# Substitutions in a minibinder against a Rhizobium/Agrobacterium integrase

The target is an integrase from the Rhizobium/Agrobacterium group, possibly just one domain of it.

Target sequence: MSRLAKLEKAWVKASAEERLLFLKRVATQDVDLWSAIDPDRQQLIADGRYLLPSTVTRIERIMAKRSIRPDEVTAEIGFPGEGKTLIRALAKGASLRLAMVKALDAWLKRQALRGS

Starting binder sequence: MTPKEAIEEMKKNVKEAKKQYPDLTLKEMKWYIKLSFAMALHAIVKNAKSEEEAIEFANKAYEVYLELLKEVEEEFANQ

The predicted pose of the binder on its target:
Amino acid sequence: MSRLAKLEKAWVKASAEERLLFLKRVATQDVDLWSAIDPDRQQLIADGRYLLPSTVTRIERIMAKRSIRPDEVTAEIGFPGEGKTLIRALAKGASLRLAMVKALDAWLKRQALRGS
Amino acid sequence: MTPKEAIEEMKKNVKEAKKQYPDLTLKEMKWYIKLSFAMALHAIVKNAKSEEEAIEFANKAYEVYLELLKEVEEEFANQ
């Protein structure tokens, strides 16, 4: 019997509570596996300091729908006064600090929850 | 916000951007004008009383968008 078949057999026999506890442990202890099965965690918004074109489109769409200006976006992500920096990144692909890329990633996840 | 007010807000947004960011390049300023137009279209579609009103004001917003683009191109040509 293969290791996969043994895992499937154990899963079928497990209670709902055991299955939930197992998934929680996998999510906690195997970040690489969890990233592989959570498509939102696999979605990169940038190549290092440079936003992907699809990310630029997502940000522009949110800004237009919410009627929020670049300076308002940067204030929401914890970088008040950085509106020009965001304009340059969105309009012509200028680089951002990695901290700002990380903050935009978190902001985009929050916008997805607002839209669901 | 009414569709007419959305067009005025579009003009105001571009005017304020010129003051707030006086050293933007032409490409960056055109990006800002495009963003402002997208904001206006969203507001028009959301707030129009009918499809006919939405189309009427979307066309008016597009004319203003073209005027703003021409204006900024002329401003940069004179520098």
């Amino acid at each position: 019997m293969s290791r996969l078949a043994k895992l499937e057999k154990a899963w079928v026999k497990a209670s709902a509570e055991e299955r939930l506890l197992f998934l929680k442990r996998v999510a906690t202890q195997d970040v690489d596996l969890w990233s592989a099965i959570d498509p939102d965690r696999q979605q990169l918004i940038a190549d290092g300091r440079y936003l992907l074109p699809s990310t630029v489109t997502r940000i522009e769409r949110i800004m237009a729908k919410r009627s929020i200006r670049p300076d308002e976006v940067t204030a929401e992500i914890g970088f008040p006064g950085e509106g020009k920096t965001l304009i340059r990144a969105l309009a012509k692909g200028a680089s951002l600090r990695l901290a700002m890329v990380k903050a935009l990633d978190a902001w985009l996840k929050r916008q997805a929850l607002r839209g669901s | 916000m009414t569709p007419k007010e959305a067009i005025e807000e579009m003009k105001k947004n571009v005017k304020e951007a010129k003051k707030q960011y006086p050293d933007l390049t032409l490409k960056e300023m055109k990006w800002y004008i495009k963003l402002s137009f997208a904001m206006a279209l969203h507001a028009i579609v959301k707030n129009a009383k009918s499809e006919e009103e939405a189309i009427e004001f979307a066309n008016k917003a597009y004319e203003v968008y073209l005027e703003l683009l021409k204006e900024v191109e002329e401003e940069f040509a004179n520098q």

Every structure and every effect on binding described here comes from computation, not experiment.

## E28S and M39Q

Changing the binder's E to S at position 28 and M to Q at position 39 looks like a large step backward in predicted binding. Both sit in helix 2. E28 forms salt bridges with target R88 and K92 and packs against I87 and A91, all of which the short serine only grazes. Q39 trades methionine's packing on target I68 for hydrogen bonds to the backbone of M63 and I68. Either substitution could be responsible, and the starting design remains the running best.

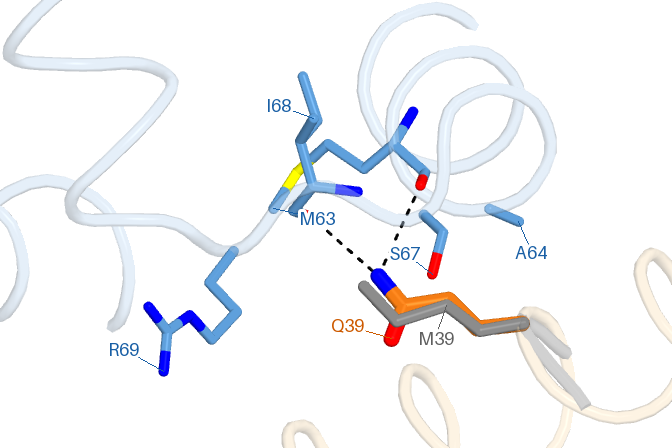
M39Q beside target M63, A64, S67, I68 and R69, with the old side chain gray, the new one orange and target residues blue. In every panel, a dashed line is a polar contact in that particular model; the description keeps to bonds found in a majority of the models.

## E16R and H42R

With E to R at position 16 and H to R at position 42, the binder is expected to grip the target more loosely than the running best does. In helix 1, E16 only brushes target R69, and R16 puts a like charge near it. In helix 2, R42 packs on target A64 and K65 as histidine does. Repulsion is a plausible cause, though neither substitution is isolated. Both are dropped.

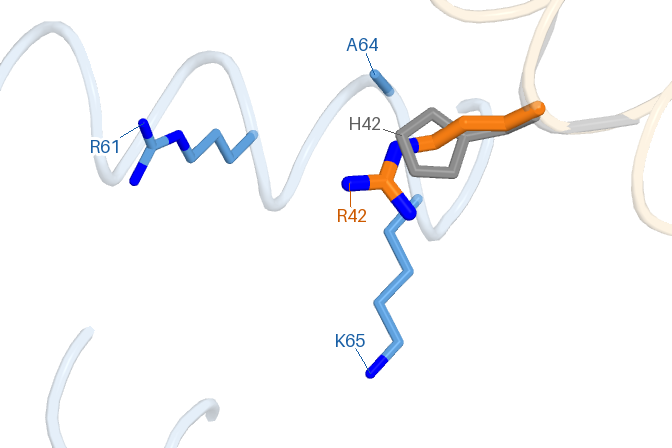
H42R with target R61, A64 and K65.

## F37I

Engineered into the running best, F to I at position 37 tightens predicted binding. Neither side chain at this helix 2 position touches the target consistently, so contacts do not explain the gain. Isoleucine may alter the binder's own packing. This variant becomes the running best.

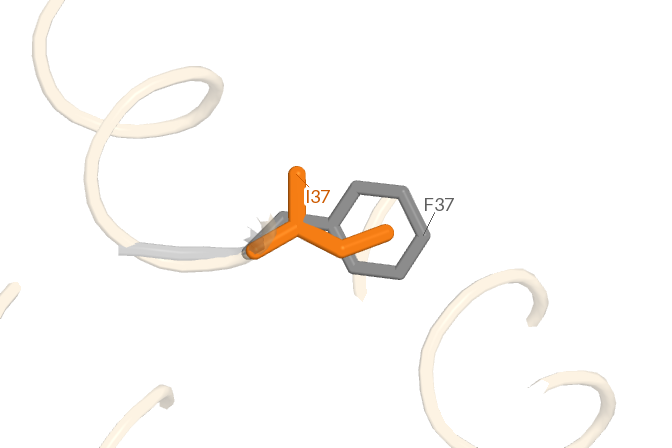
F37I, with no target residue close enough to be drawn.

## L35K

With L to K at position 35, the modelled binder binds far worse. L35, in helix 2, packs against target M63. Lysine rests on P70 instead, and the binder's M39 loses target I68. A charged side chain probably suits this nonpolar patch poorly, and L35 stays.

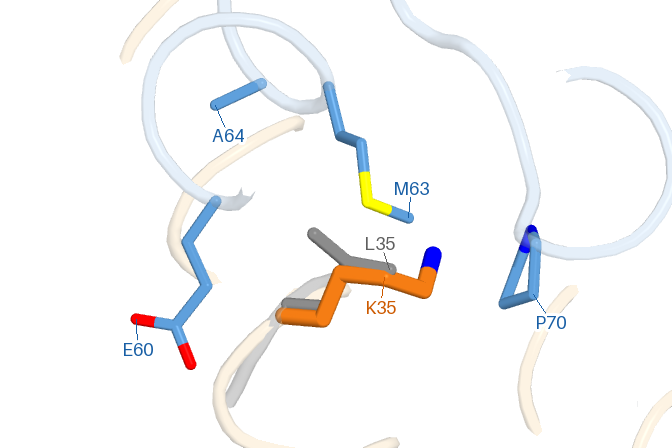
L35K among target E60, M63, A64 and P70.

## Y32S

For the variant with Y to S at position 32, predicted affinity is much lower than for the running best. The tyrosine ring extends from helix 2 onto target P70 and I87, whereas serine makes no lasting contact. Binder D23 also stops packing on target K84. The ring's hydrophobic coverage appears important, and Y32 is kept.

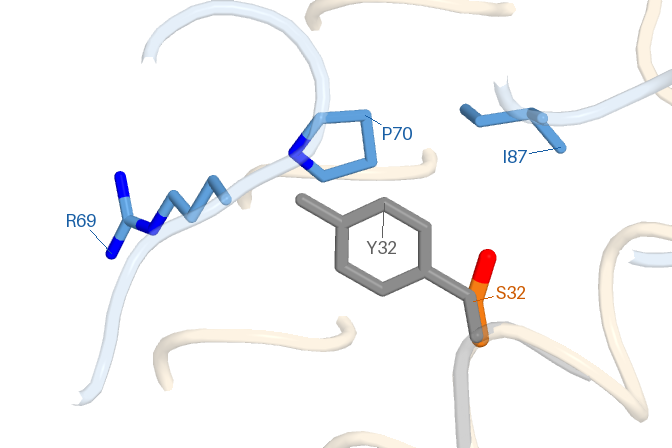
Y32S with target R69, P70 and I87.

## N13A and L24V

Combining N to A at position 13 with L to V at position 24 looks like a major setback in the prediction. Helix 1 position 13 only skims target R69 either way. In the loop before helix 2, L24 packs on target I87, while the shorter valine has no stable contact. Binder Y32, S36 and M39 gain contacts with target R69, and M39 loses I68. Valine's short reach is a likely cause, but alanine's share is unknown. Neither is retained.

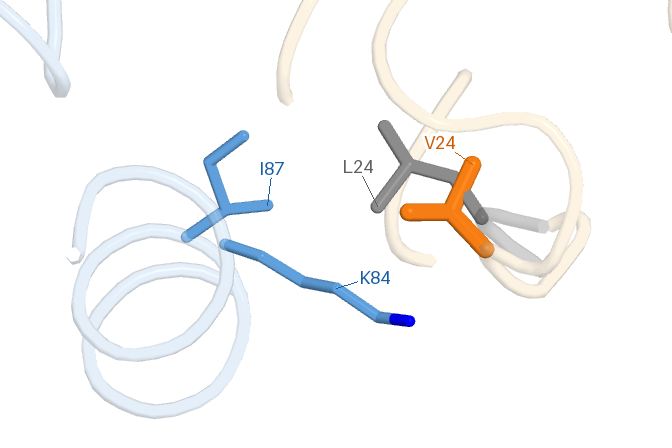
L24V beside target K84 and I87.

## T25D and A38D

Once T to D at position 25 and A to D at position 38 are made, the binder is predicted to hold the target more tightly. Loop residue T25 hardly meets target K92, but aspartate packs against it and forms a salt bridge. Position 38, in helix 2, only grazes target A64 before and after. Binder M39 gains target R69, while E28 loses packing on R88 and A91 but keeps its salt bridges. The new charge pair is an appealing explanation, though credit belongs to the two substitutions jointly. Both join I37 in the running best.

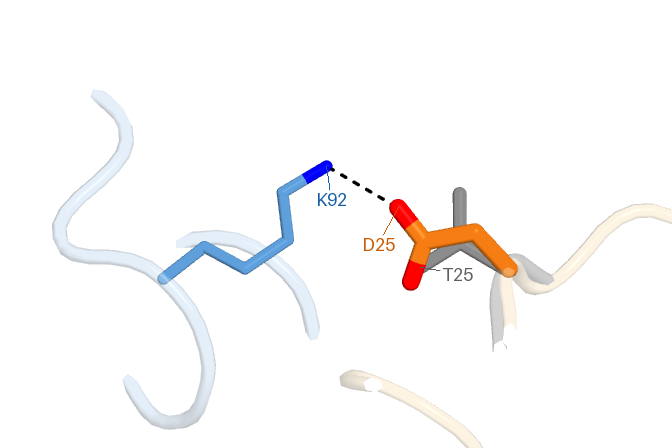
T25D next to target K92.

## Y21E and E28D

Introducing Y to E at position 21 and E to D at position 28 sharply loosens computed binding. Loop residue Y21 covers target G83, K84 and I87, whereas glutamate packs only on K84. D28 keeps the salt bridge to target K92 but loses the one to R88, perhaps because it is shorter. Other losses include the hydrogen bond from binder Q20 to target D71. The two effects cannot be separated, and the variant is set aside.

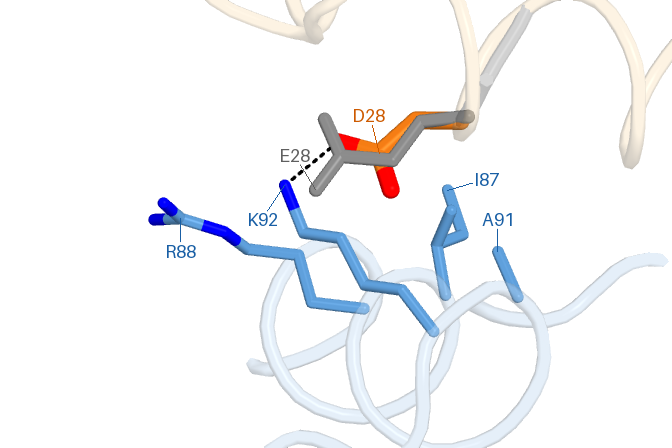
E28D facing target I87, R88, A91 and K92.

## E28V

With V in place of E at position 28, the model suggests worse binding. Valine packs on target A91 and K92, but it loses I87 and cannot form the salt bridges to R88 and K92. Binder D23 and L24 also lose packing, on target K84 and I87 respectively. This single substitution suggests that nonpolar contact does not make up for glutamate's charge pairing, so E28 stays.

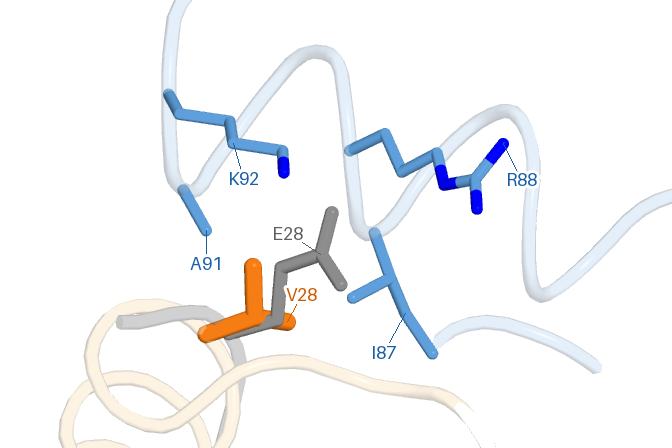
E28V with target I87, R88, A91 and K92.

## L24Y

Substituting L to Y at position 24 gives much lower predicted affinity. Leucine packs on target K84 and I87, while tyrosine only brushes K84. Binder E28 swaps its salt bridge with target R88 for one with K84, and binder E16 gains one with target R69. Since both valine and tyrosine lose I87, the site seems to favor leucine's particular size and shape. L24 is retained.

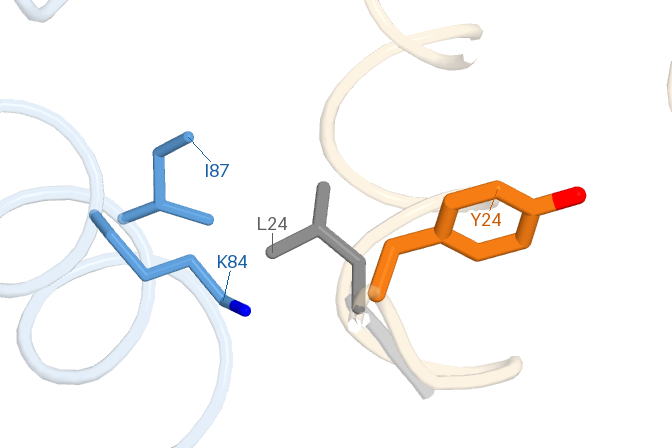
L24Y near target K84 and I87.

## M39Y

The M to Y substitution at position 39 looks like a large loss in modelled binding. Methionine lies along target A64, S67, I68 and R69. Tyrosine packs on M63, A64 and S67 and hydrogen-bonds to the backbone of I68. The contacts alone do not explain so large a drop, but a bulky ring with a polar tip may fit poorly here. M39 stays.

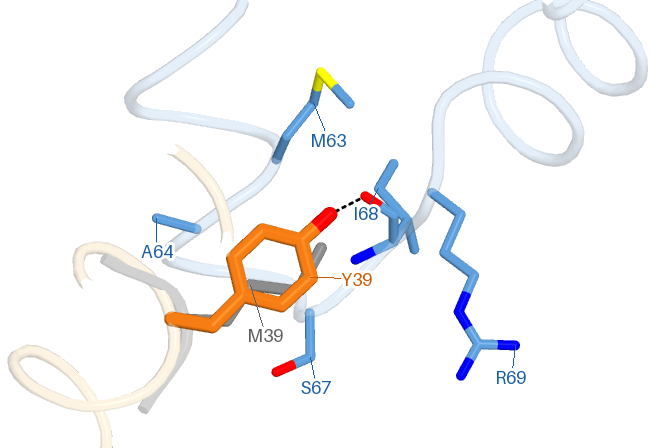
M39Y against target M63, A64, S67, I68 and R69.

## Y21D

Once Y to D is made at position 21, the binder is expected to grip far more loosely. Tyrosine's packing on target G83, K84 and I87 shrinks to glancing contact with the last two. As with glutamate earlier, an acid near target K84 seems a poor replacement for a broad ring. The running best keeps Y21.

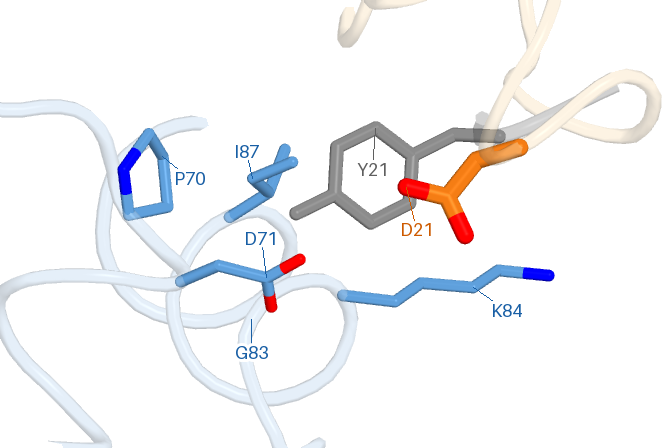
Y21D with target P70, D71, G83, K84 and I87.

## E28I and D38K

Engineered in together, E to I at position 28 and D to K at position 38 greatly weaken predicted binding. I28 packs only on target K92 and has neither of glutamate's salt bridges. K38 gains one with target E60, where aspartate merely grazes A64. Binder D23, L24 and M39 also lose packing. The result agrees with the valine variant at position 28, although K38 may contribute. Neither substitution is carried forward.

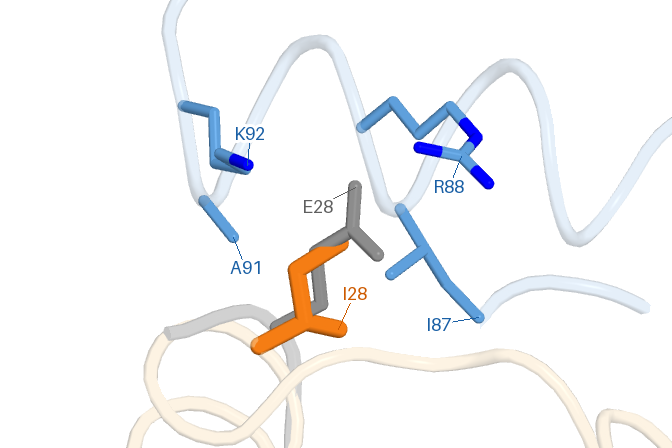
E28I beside target I87, R88, A91 and K92.

## Y32E and M39Q

With Y to E at position 32 and M to Q at position 39, the binder is modelled as binding much worse. E32 makes only faint contact with target R69, P70 and I87, losing the ring's packing as serine does. Q39 again hydrogen-bonds to the backbone of target M63 and I68 while giving up packing on I68 and R69. Glutamine is never tested alone, so its own cost is uncertain. The running best is unchanged.

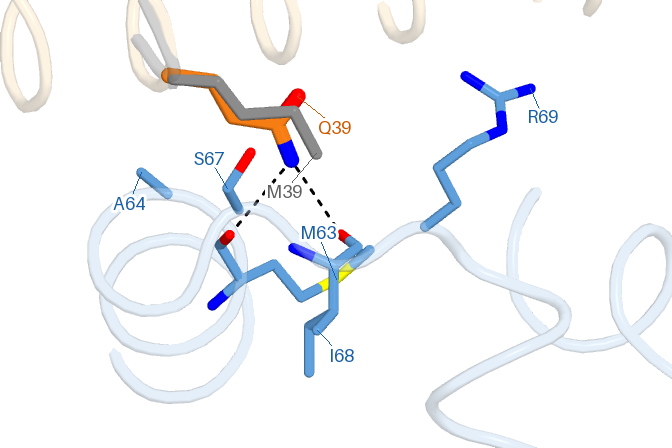
M39Q with target M63, A64, S67, I68 and R69.

## M39I

For M to I at position 39, predicted affinity is similar to that of the running best. Isoleucine keeps the packing on target A64 and S67 and loses I68 and R69, so those last two contacts appear dispensable. Alongside the tyrosine and glutamine variants, this suggests that a medium-sized nonpolar side chain is what matters. With no clear gain, M39 stays.

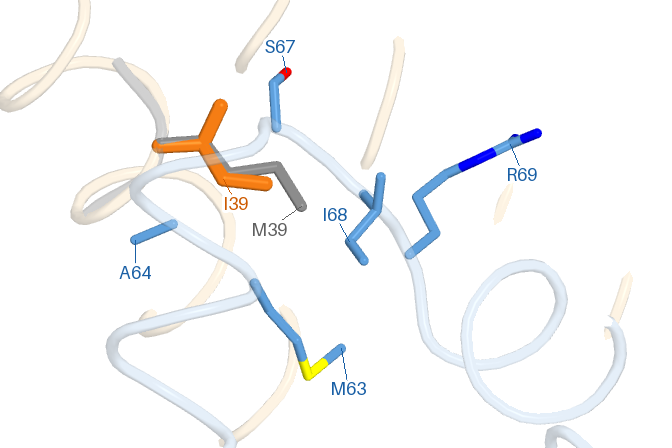
M39I alongside target M63, A64, S67, I68 and R69.

## K34R

Changing K to R at position 34 looks like a wash for predicted binding. Lysine at this helix 2 position has no persistent target contact, while arginine forms a salt bridge with target E60. The cost of stripping water from the two charges may offset their attraction. K34 is kept.

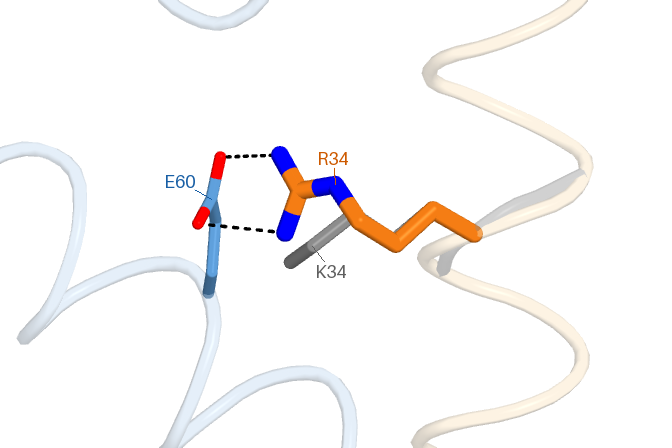
K34R next to target E60.

## Final design

The best design overall carries F37I, T25D and A38D. It is predicted to bind better than the starting design, and its modelled interface is confident.

Final binder sequence: MTPKEAIEEMKKNVKEAKKQYPDLDLKEMKWYIKLSIDMALHAIVKNAKSEEEAIEFANKAYEVYLELLKEVEEEFANQ

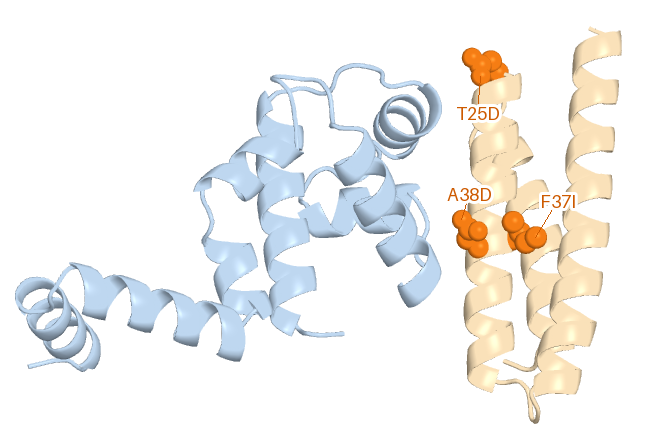
The whole final complex, with the target pale blue, the binder pale orange and the side chains that differ from the start as orange spheres.

## What this target wants from a binder

The predictions favor a hydrophobic center supplied by the binder's helix 2 and the loop before it. Target I87 is the hub, covered by binder Y21, L24, W31 and Y32. The preferred residues are tyrosine at positions 21 and 32, leucine at 24, and leucine at 35 against target M63. Position 39 accepts methionine or isoleucine over target A64 and S67. Binder W31 also packs on target P70, L90 and A91 and hydrogen-bonds to E60, but it is never varied, so its importance is inferred from structure alone.

Beside this center, the models favor acids facing the target's basic residues. Binder E28 pairs with both R88 and K92, which no tested replacement does. Binder D23 pairs with target K84, and D25 with K92, although the predicted gain with D25 is shared with D38. Isoleucine is favored over phenylalanine at binder position 37 despite making no steady contact.

The predictions argue against small or charged replacements for the binder's tyrosines, a ring at position 24 or 39, lysine at 35, and loss of the glutamate at 28. More tentatively, they disfavor a positive charge near target R69. An added hydrogen bond or salt bridge does not by itself raise predicted affinity, so the existing packing deserves priority.